# An antibody Fv against a PilZ domain-containing protein

The target was a PilZ domain-containing protein from *Pontibacillus*, possibly a single domain of it.

Target sequence: MYYKRNEPFRYTFGTPISGVIQKAESEKEPHTYEAKILDLSQHGAKIEVVHTEKWDSDTPVLIQFTLLEEEFVANGIVKWHKLLGSTHLYGLDLETSEEWRKSLINTLKQVARNNL

Starting Fv, with each chain numbered sequentially: VH: DVQLQESGPSLVKPSQTLSLTCSVTGDSISSQSWSWIRKFPGNRLEYMGYVKSDGDVGYNPSLKSRISITRDTSKNQYYLDLNSVTTEDTATYYCANTILEYWGQGTLVTVSA VL: DIVLTQSPATLSVTPGNSVSLSCRASQSVDQYLHWYQQKSHESPRLLIKYTMMILSGIPSRFSGSGSGTDFTLSINSVETEDFGMYFCQQRGSKPSTFGGGTKLEIK

Computed backbone of the complex, before any changes:
Amino acid sequence: MYYKRNEPFRYTFGTPISGVIQKAESEKEPHTYEAKILDLSQHGAKIEVVHTEKWDSDTPVLIQFTLLEEEFVANGIVKWHKLLGSTHLYGLDLETSEEWRKSLINTLKQVARNNL
Amino acid sequence: DVQLQESGPSLVKPSQTLSLTCSVTGDSISSQSWSWIRKFPGNRLEYMGYVKSDGDVGYNPSLKSRISITRDTSKNQYYLDLNSVTTEDTATYYCANTILEYWGQGTLVTVSA
Amino acid sequence: DIVLTQSPATLSVTPGNSVSLSCRASQSVDQYLHWYQQKSHESPRLLIKYTMMILSGIPSRFSGSGSGTDFTLSINSVETEDFGMYFCQQRGSKPSTFGGGTKLEIK
């Protein structure tokens, strides 16, 4: 088995990009939170959220962000959580289509060309 | 706060060009994409087109031969030109950001002889 | 173009009851489906973006659900200020398109 076969492309932003996130389960009082996206891949994201909730592992979420004016929205699952001071960090696994992933990679290539 | 305001004529004769201005305050028009939407009598909404932050445009194919969206970054304004109008272009015209979170108040344009 | 079919065209409801408004897409729009309210003589107001994401300042009695081709806007315990037109919009495929609307009116 080739050890690098599952090494995903992951882009770390020099300045986090803005997005929004909400729990995907039915809630009597739904709430959308602002998120800062620290890094991003075809199947995952690392994000910061300032909120009073605490989302456990396996919490389903919907995350949305825009890169170079291309809109992206994906279902995801919280895989891990870390509290740093007043900021909640989440690692997300994203449920993505092939078309979504192709669009993301094309857009990230453009981001990389502009930022070095 | 971002605010958008449409301005232009309320009456245009058939075959003329409908020209509208959207004035944006509270943000630079170079920071995001901006759109034109219209609402016909009978409550039908149509997405007309957009101009991106880099100046690229996209138009609804139903209007592509007649529509032009331009901008002036020094005035913080963007514009709609719709050529060769007919009475079927009578509508309320809205400017908005492309994710349609901020809307202008709308301006009714009547196309009539 | 993707056609969005909203049903019913008119929905009569007594305040305090709950309602669901349907939007069906002619092909999948994934989660790129948005809901607007428009009252007489006002601009459209974005309520829900990306299927379920509620905007700041929108009452929590509004919620959205669905995916792909079938989407629902739910209003739990309708209030008198909720009457008006409701439109869905897709941005999953160009050109962006709107549904024909549902009129929510007092029963």

Every structure and every effect on binding described here was computed, and none has been tested experimentally.

## 1. Light-chain Leu55

We begin with light-chain leucine 55 to glutamate, whose predicted effect on binding was favorable. Neither side chain at this CDR-L2 position kept a steady contact with the target. Nearby, light-chain Tyr50 gained packing against the target's Glu71, so the benefit may have been indirect, though the contacts do not show how it arose. This variant became the working design.

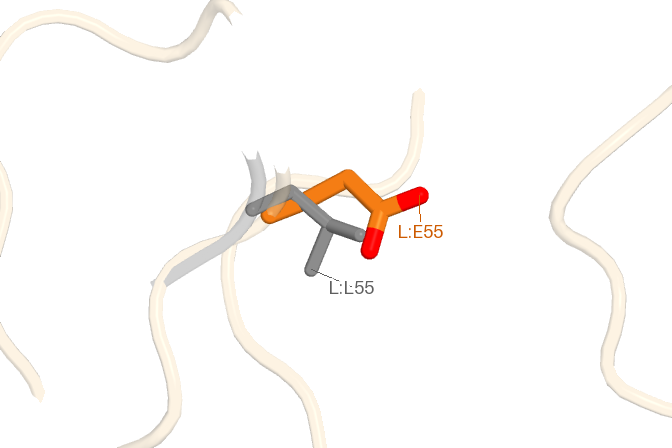
Light-chain leucine 55 to glutamate, with the old side chain in gray and the new in orange; target residues, blue in these close-ups, are too distant to appear. In every panel, a dashed line is a polar contact in that particular model; the text follows the consensus of the predictions, so the two can differ.

## 2. Heavy-chain Lys52

Heavy-chain lysine 52 to arginine greatly weakened predicted binding. From CDR-H2, the lysine had packed against the target's Glu69 and formed a salt bridge with Glu70. Arginine preserved the positive charge, yet the complex could no longer be modeled with confidence. Its broader, flatter tip may have fit poorly beside these glutamates. Lysine stayed.

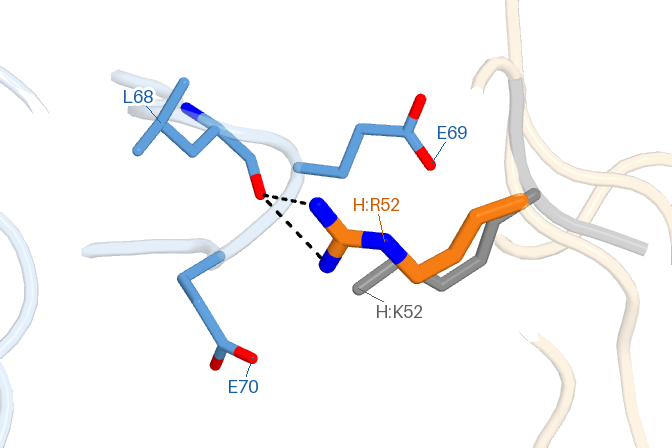
Heavy-chain lysine 52 to arginine, beside target Leu68, Glu69 and Glu70.

## 3. Heavy-chain Ser33 and light-chain Arg91

With heavy-chain serine 33 to glycine and light-chain arginine 91 to lysine, binding would probably have been about the same. In CDR-H1, glycine gave up the serine's hydrogen bond to target Glu69 and only grazed that residue. In CDR-L3, lysine kept the salt bridge to target Glu71 but lost the arginine's packing. This suggests that the hydrogen bond was dispensable and that either cation could serve Glu71, although the mutations could have offset each other. Neither was carried forward.

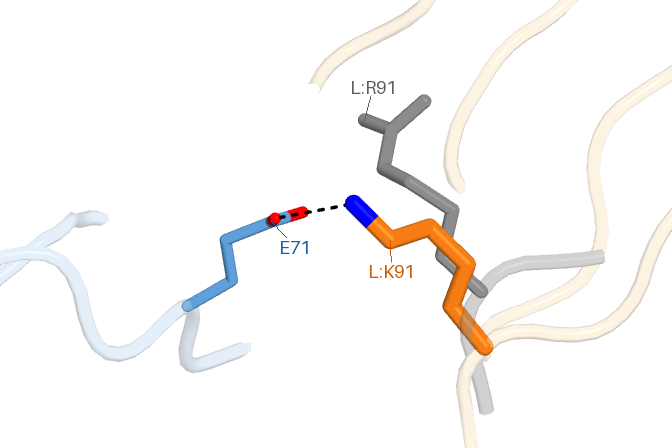
Light-chain arginine 91 to lysine, with target Glu71.

## 4. Heavy-chain Lys52 and light-chain Gln31

For heavy-chain lysine 52 to tyrosine together with light-chain glutamine 31 to valine, the computed effect was strongly unfavorable. No reliable binding mode emerged. Tyrosine could not replace the lysine's salt bridge to target Glu70, and valine had less reach than the CDR-L1 glutamine, which had rested against target Val73. Either mutation could have been responsible, and both were dropped.

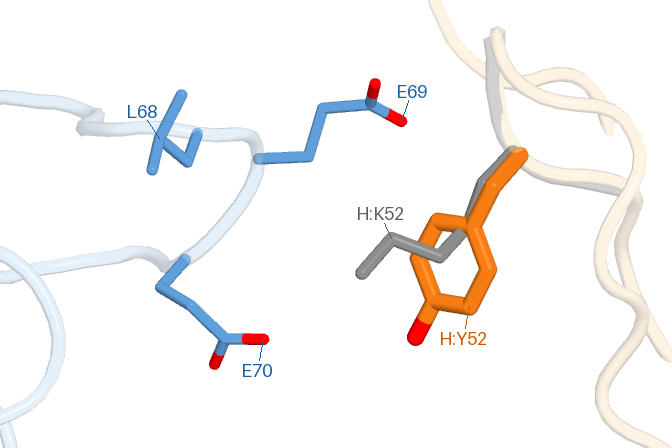
Heavy-chain lysine 52 to tyrosine, overlaid on the earlier pose near target Leu68, Glu69 and Glu70.

## 5. Heavy-chain Ser33

Heavy-chain serine 33 to arginine sharply reduced predicted binding. You might expect a cation to suit a position that had hydrogen-bonded to target Glu69, but the variant's placement on the target became uncertain. Since glycine had been tolerated here, the likelier problem was arginine's bulk, rather than the missing hydroxyl. The working design kept its serine.

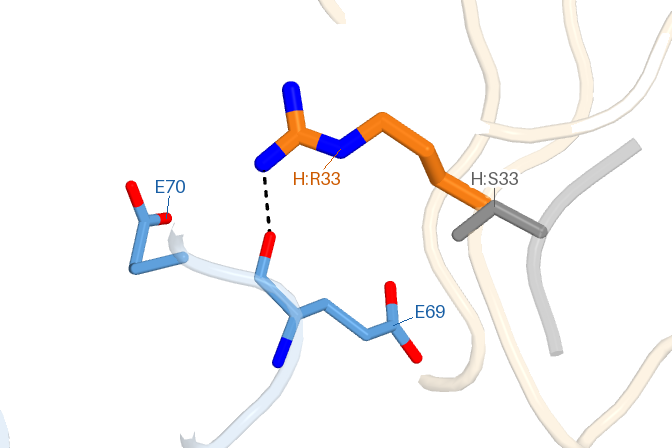
Heavy-chain serine 33 to arginine, near target Glu69 and Glu70.

## 6. Light-chain Lys49

Were light-chain lysine 49 to arginine adopted, binding would probably be severely compromised. This framework lysine had no persistent target contact, yet replacing it left no trustworthy model of the complex. The contacts do not explain that, although the position does immediately precede light-chain Tyr50 at the interface. Lysine was retained.

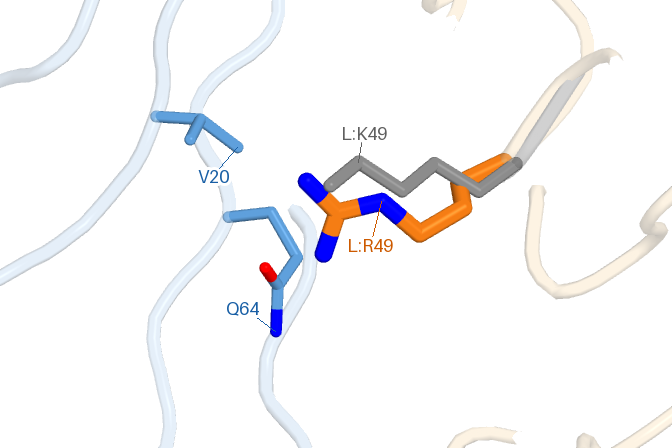
Light-chain lysine 49 to arginine, superimposed on the earlier pose with target Val20 and Gln64.

## 7. Light-chain Tyr50

The predicted effect of light-chain tyrosine 50 to leucine was highly unfavorable. This CDR-L2 tyrosine had hydrogen-bonded to target Gln64 and Glu71 while packing against both and against Val73, all of them strand residues. Leucine offered a nonpolar surface but neither the flat ring nor the hydroxyl, which may be why the variant found no dependable pose. It was set aside.

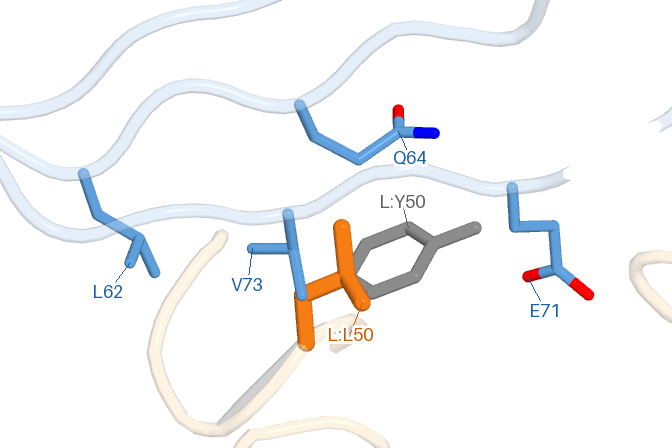
Light-chain tyrosine 50 to leucine, placed on the earlier pose among target Leu62, Gln64, Glu71 and Val73.

## 8. Light-chain Gln31

Light-chain glutamine 31 to asparagine weakened modeled binding by a wide margin. The glutamine had packed on target Val73, and with asparagine the docking was no longer credible. Removing a methylene shortens the reach and draws the polar amide toward the backbone, plausibly a poor match for a nonpolar partner. The working design was unchanged.

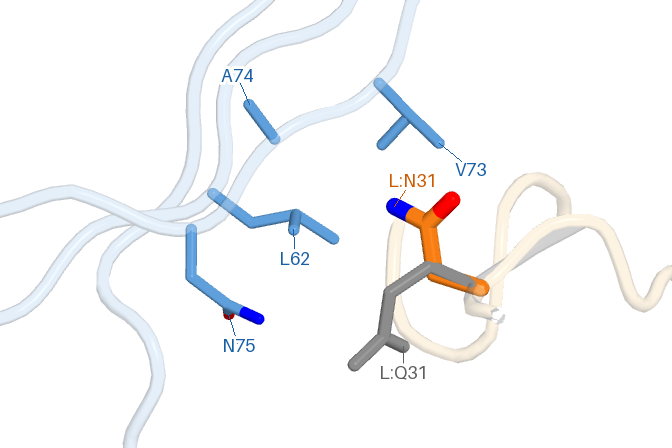
Light-chain glutamine 31 to asparagine, laid over the earlier pose near target Leu62, Val73, Ala74 and Asn75.

## 9. Heavy-chain Ile99 and light-chain Ile54

With heavy-chain isoleucine 99 to leucine and light-chain isoleucine 54 to valine, binding would probably have improved. In CDR-H3, leucine packed against target Glu71, which isoleucine had only brushed. Moving the branch outward may have helped it reach the glutamate's aliphatic stem.

In CDR-L2, the isoleucine had made backbone hydrogen bonds to target Gln22 and Thr32 and packed on Pro30, whereas valine merely skimmed Thr32. Meanwhile, light-chain Met52 gained packing on target Gln22, and heavy-chain Ser33 lost its hydrogen bond to target Glu69. The new packing may have outweighed those losses, but we cannot credit either mutation alone. Both entered the working design.

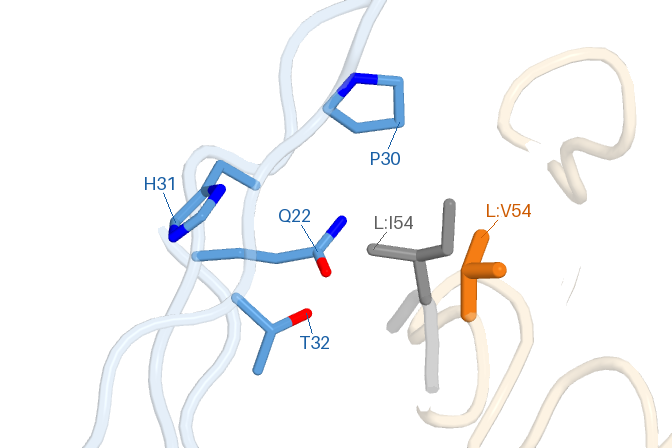
Light-chain isoleucine 54 to valine, with target Gln22, Pro30, His31 and Thr32.

## 10. Light-chain Tyr50

For light-chain tyrosine 50 to histidine, the estimated effect on binding was markedly unfavorable. Histidine is aromatic and can form hydrogen bonds, but the complex still could not be placed reliably. Its smaller ring probably could not reach target Gln64 and Glu71 while also covering Val73. Tyrosine remained.

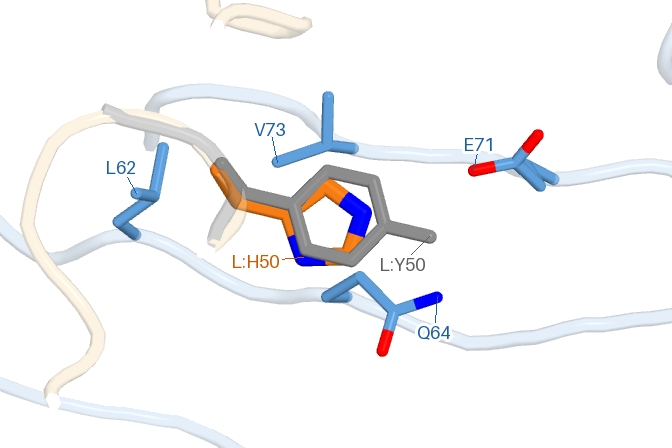
Light-chain tyrosine 50 to histidine, overlaid on the earlier pose with target Leu62, Gln64, Glu71 and Val73.

## 11. Light-chain Tyr32 and His34

Light-chain tyrosine 32 to arginine, combined with light-chain histidine 34 to leucine, greatly weakened predicted binding. Both positions lie in CDR-L1. The tyrosine had hydrogen-bonded to the backbone of target Glu71 and Val73 and packed along Glu71, Phe72 and Val73, while the histidine had made only glancing contact with Glu71. The variant gave no convincing complex. Losing a ring that lay along the target strand is a tempting explanation, but the mutations were not separated. Neither was kept.

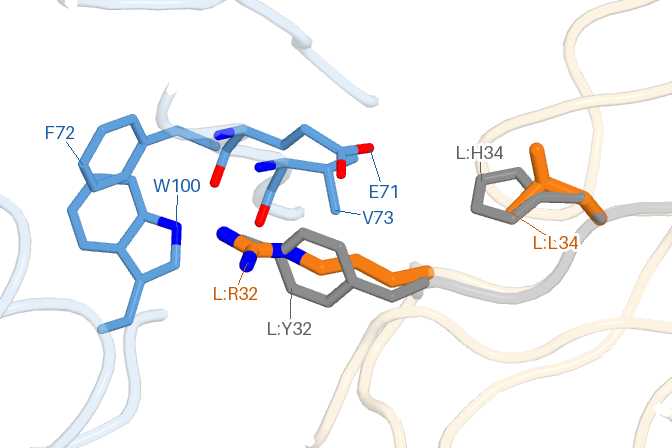
Light-chain tyrosine 32 to arginine and histidine 34 to leucine, set on the earlier pose with target Glu71, Phe72, Val73 and Trp100.

## 12. Light-chain His34

If light-chain histidine 34 to tyrosine were introduced, binding would probably suffer badly. The histidine's contact with target Glu71 was marginal, yet this single mutation left the pose unresolved. So slight a contact explains little, though the histidine may have helped shape the pocket around Glu71. The result also cautions against blaming the previous variant entirely on position 32. Histidine stayed.

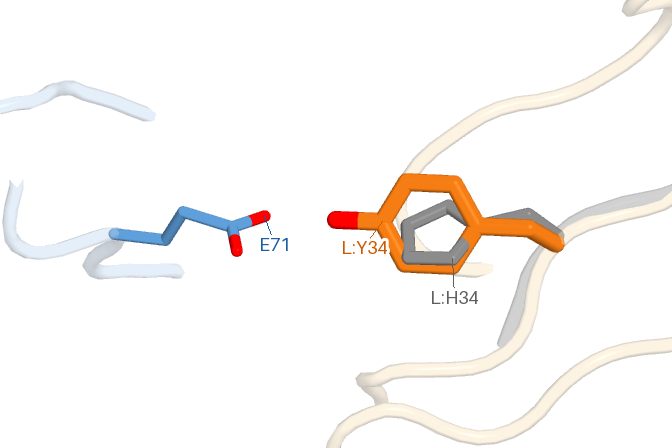
Light-chain histidine 34 to tyrosine, superimposed on the earlier pose beside target Glu71.

## 13. Heavy-chain Ser33 and light-chain Gln31

For heavy-chain serine 33 to alanine with light-chain glutamine 31 to leucine, the predicted effect was favorable. By now the serine only grazed target Glu69, and alanine did the same. The glutamine had been packing on target Leu62 and Val73, and leucine packed on Val73 and Ala74 instead. Elsewhere, light-chain Met52 lost its packing on target Gln22.

A nonpolar side chain with enough reach plausibly suited this nonpolar stretch of strand, although the alanine may also have contributed. The pair was carried into the working design.

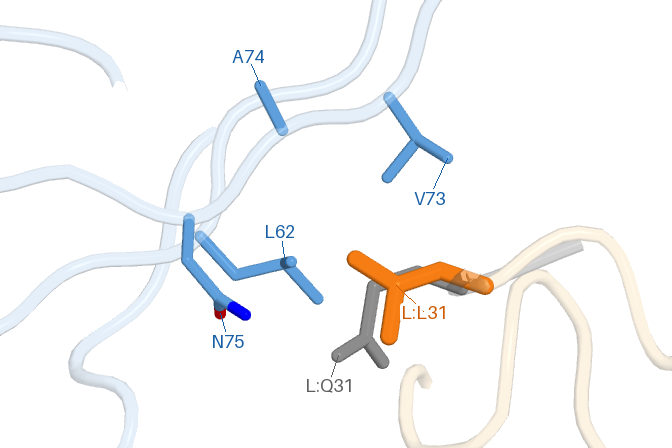
Light-chain glutamine 31 to leucine, near target Leu62, Val73, Ala74 and Asn75.

## 14. Heavy-chain Ser53 and light-chain Tyr50

Heavy-chain serine 53 to aspartate, along with light-chain tyrosine 50 to glycine, substantially weakened computed binding. The CDR-H2 serine had hydrogen-bonded to target Glu69 through both backbone and side chain, and aspartate instead put a negative charge beside that glutamate. Glycine lost the tyrosine's hydrogen bonds and packing, leaving only faint contact with target Leu62 and Val73. Light-chain Arg91 also stopped packing on target Glu71.

There were gains: heavy-chain Ala33 packed on target Glu69, light-chain Met53 packed on target Ile21, and light-chain Val54 made a backbone hydrogen bond to target Thr32. These apparently could not offset the repulsion and the missing ring, whose separate costs remain unknown. Both mutations were discarded.

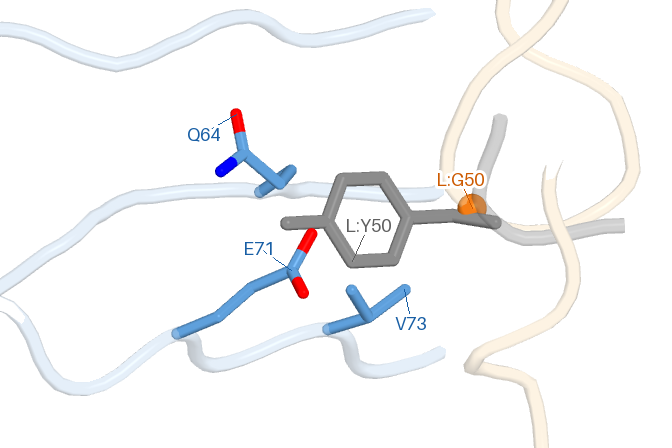
Light-chain tyrosine 50 to glycine, with target Gln64, Glu71 and Val73.

## 15. Light-chain Tyr50

With light-chain tyrosine 50 to aspartate, binding would probably have been heavily compromised. No well-defined complex was obtained. Like the other replacements here, aspartate lacked tyrosine's combination of ring and far-reaching hydroxyl, and it would also have brought a negative charge near target Glu71. The working design kept Tyr50.

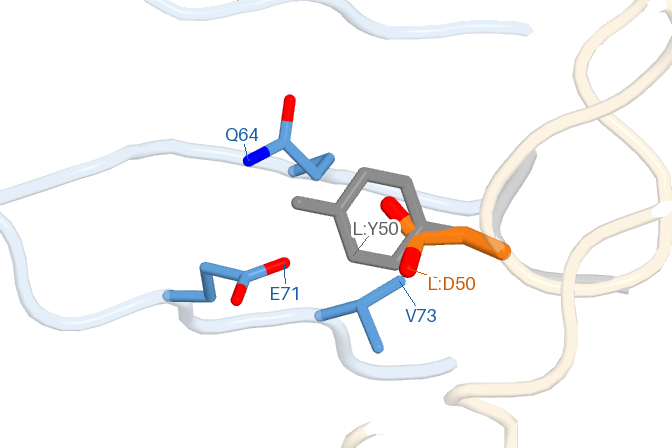
Light-chain tyrosine 50 to aspartate, placed on the earlier pose near target Gln64, Glu71 and Val73.

## What this target wants from a binder

The best design was variant 13, with a confidently modeled interface and far better predicted binding than the start. It carried heavy-chain Ala33 and Leu99, and light-chain Leu31, Val54 and Glu55.

Final sequence: VH: DVQLQESGPSLVKPSQTLSLTCSVTGDSISSQAWSWIRKFPGNRLEYMGYVKSDGDVGYNPSLKSRISITRDTSKNQYYLDLNSVTTEDTATYYCANTLLEYWGQGTLVTVSA VL: DIVLTQSPATLSVTPGNSVSLSCRASQSVDLYLHWYQQKSHESPRLLIKYTMMVESGIPSRFSGSGSGTDFTLSINSVETEDFGMYFCQQRGSKPSTFGGGTKLEIK

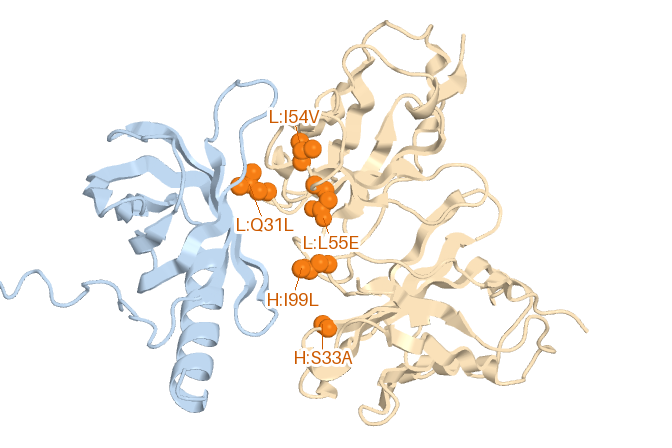
The whole final complex, with the target in pale blue, the binder in pale orange and the side chains that differ from the start as orange spheres.

The predictions favored an interface built around the target's Glu69 to Ala74. Its acidic end took heavy-chain Ser53 for hydrogen bonds to Glu69, heavy-chain Lys52 for a salt bridge to Glu70, and a cation at light-chain 91 for Glu71, against which heavy-chain Leu99 also packed. Along the strands, the models favored tyrosines that both packed and hydrogen-bonded: light-chain Tyr32 against the backbone and, most clearly, light-chain Tyr50 at Gln64 and Glu71. Nonpolar side chains covered the neighboring surface, with light-chain Leu31 on Val73 and Ala74, Met52 on Leu62, and Met53 across Val20, Gln22, Leu62 and Gln64.

The predictions argued against replacing light-chain Tyr50, bulk at heavy-chain 33, a short polar residue at light-chain 31 and, less directly, acidic side chains facing the glutamates. They also counseled care with seemingly safe mutations: arginine did not stand in for heavy-chain Lys52 or light-chain Lys49, and light-chain His34 appeared to matter despite hardly meeting the target.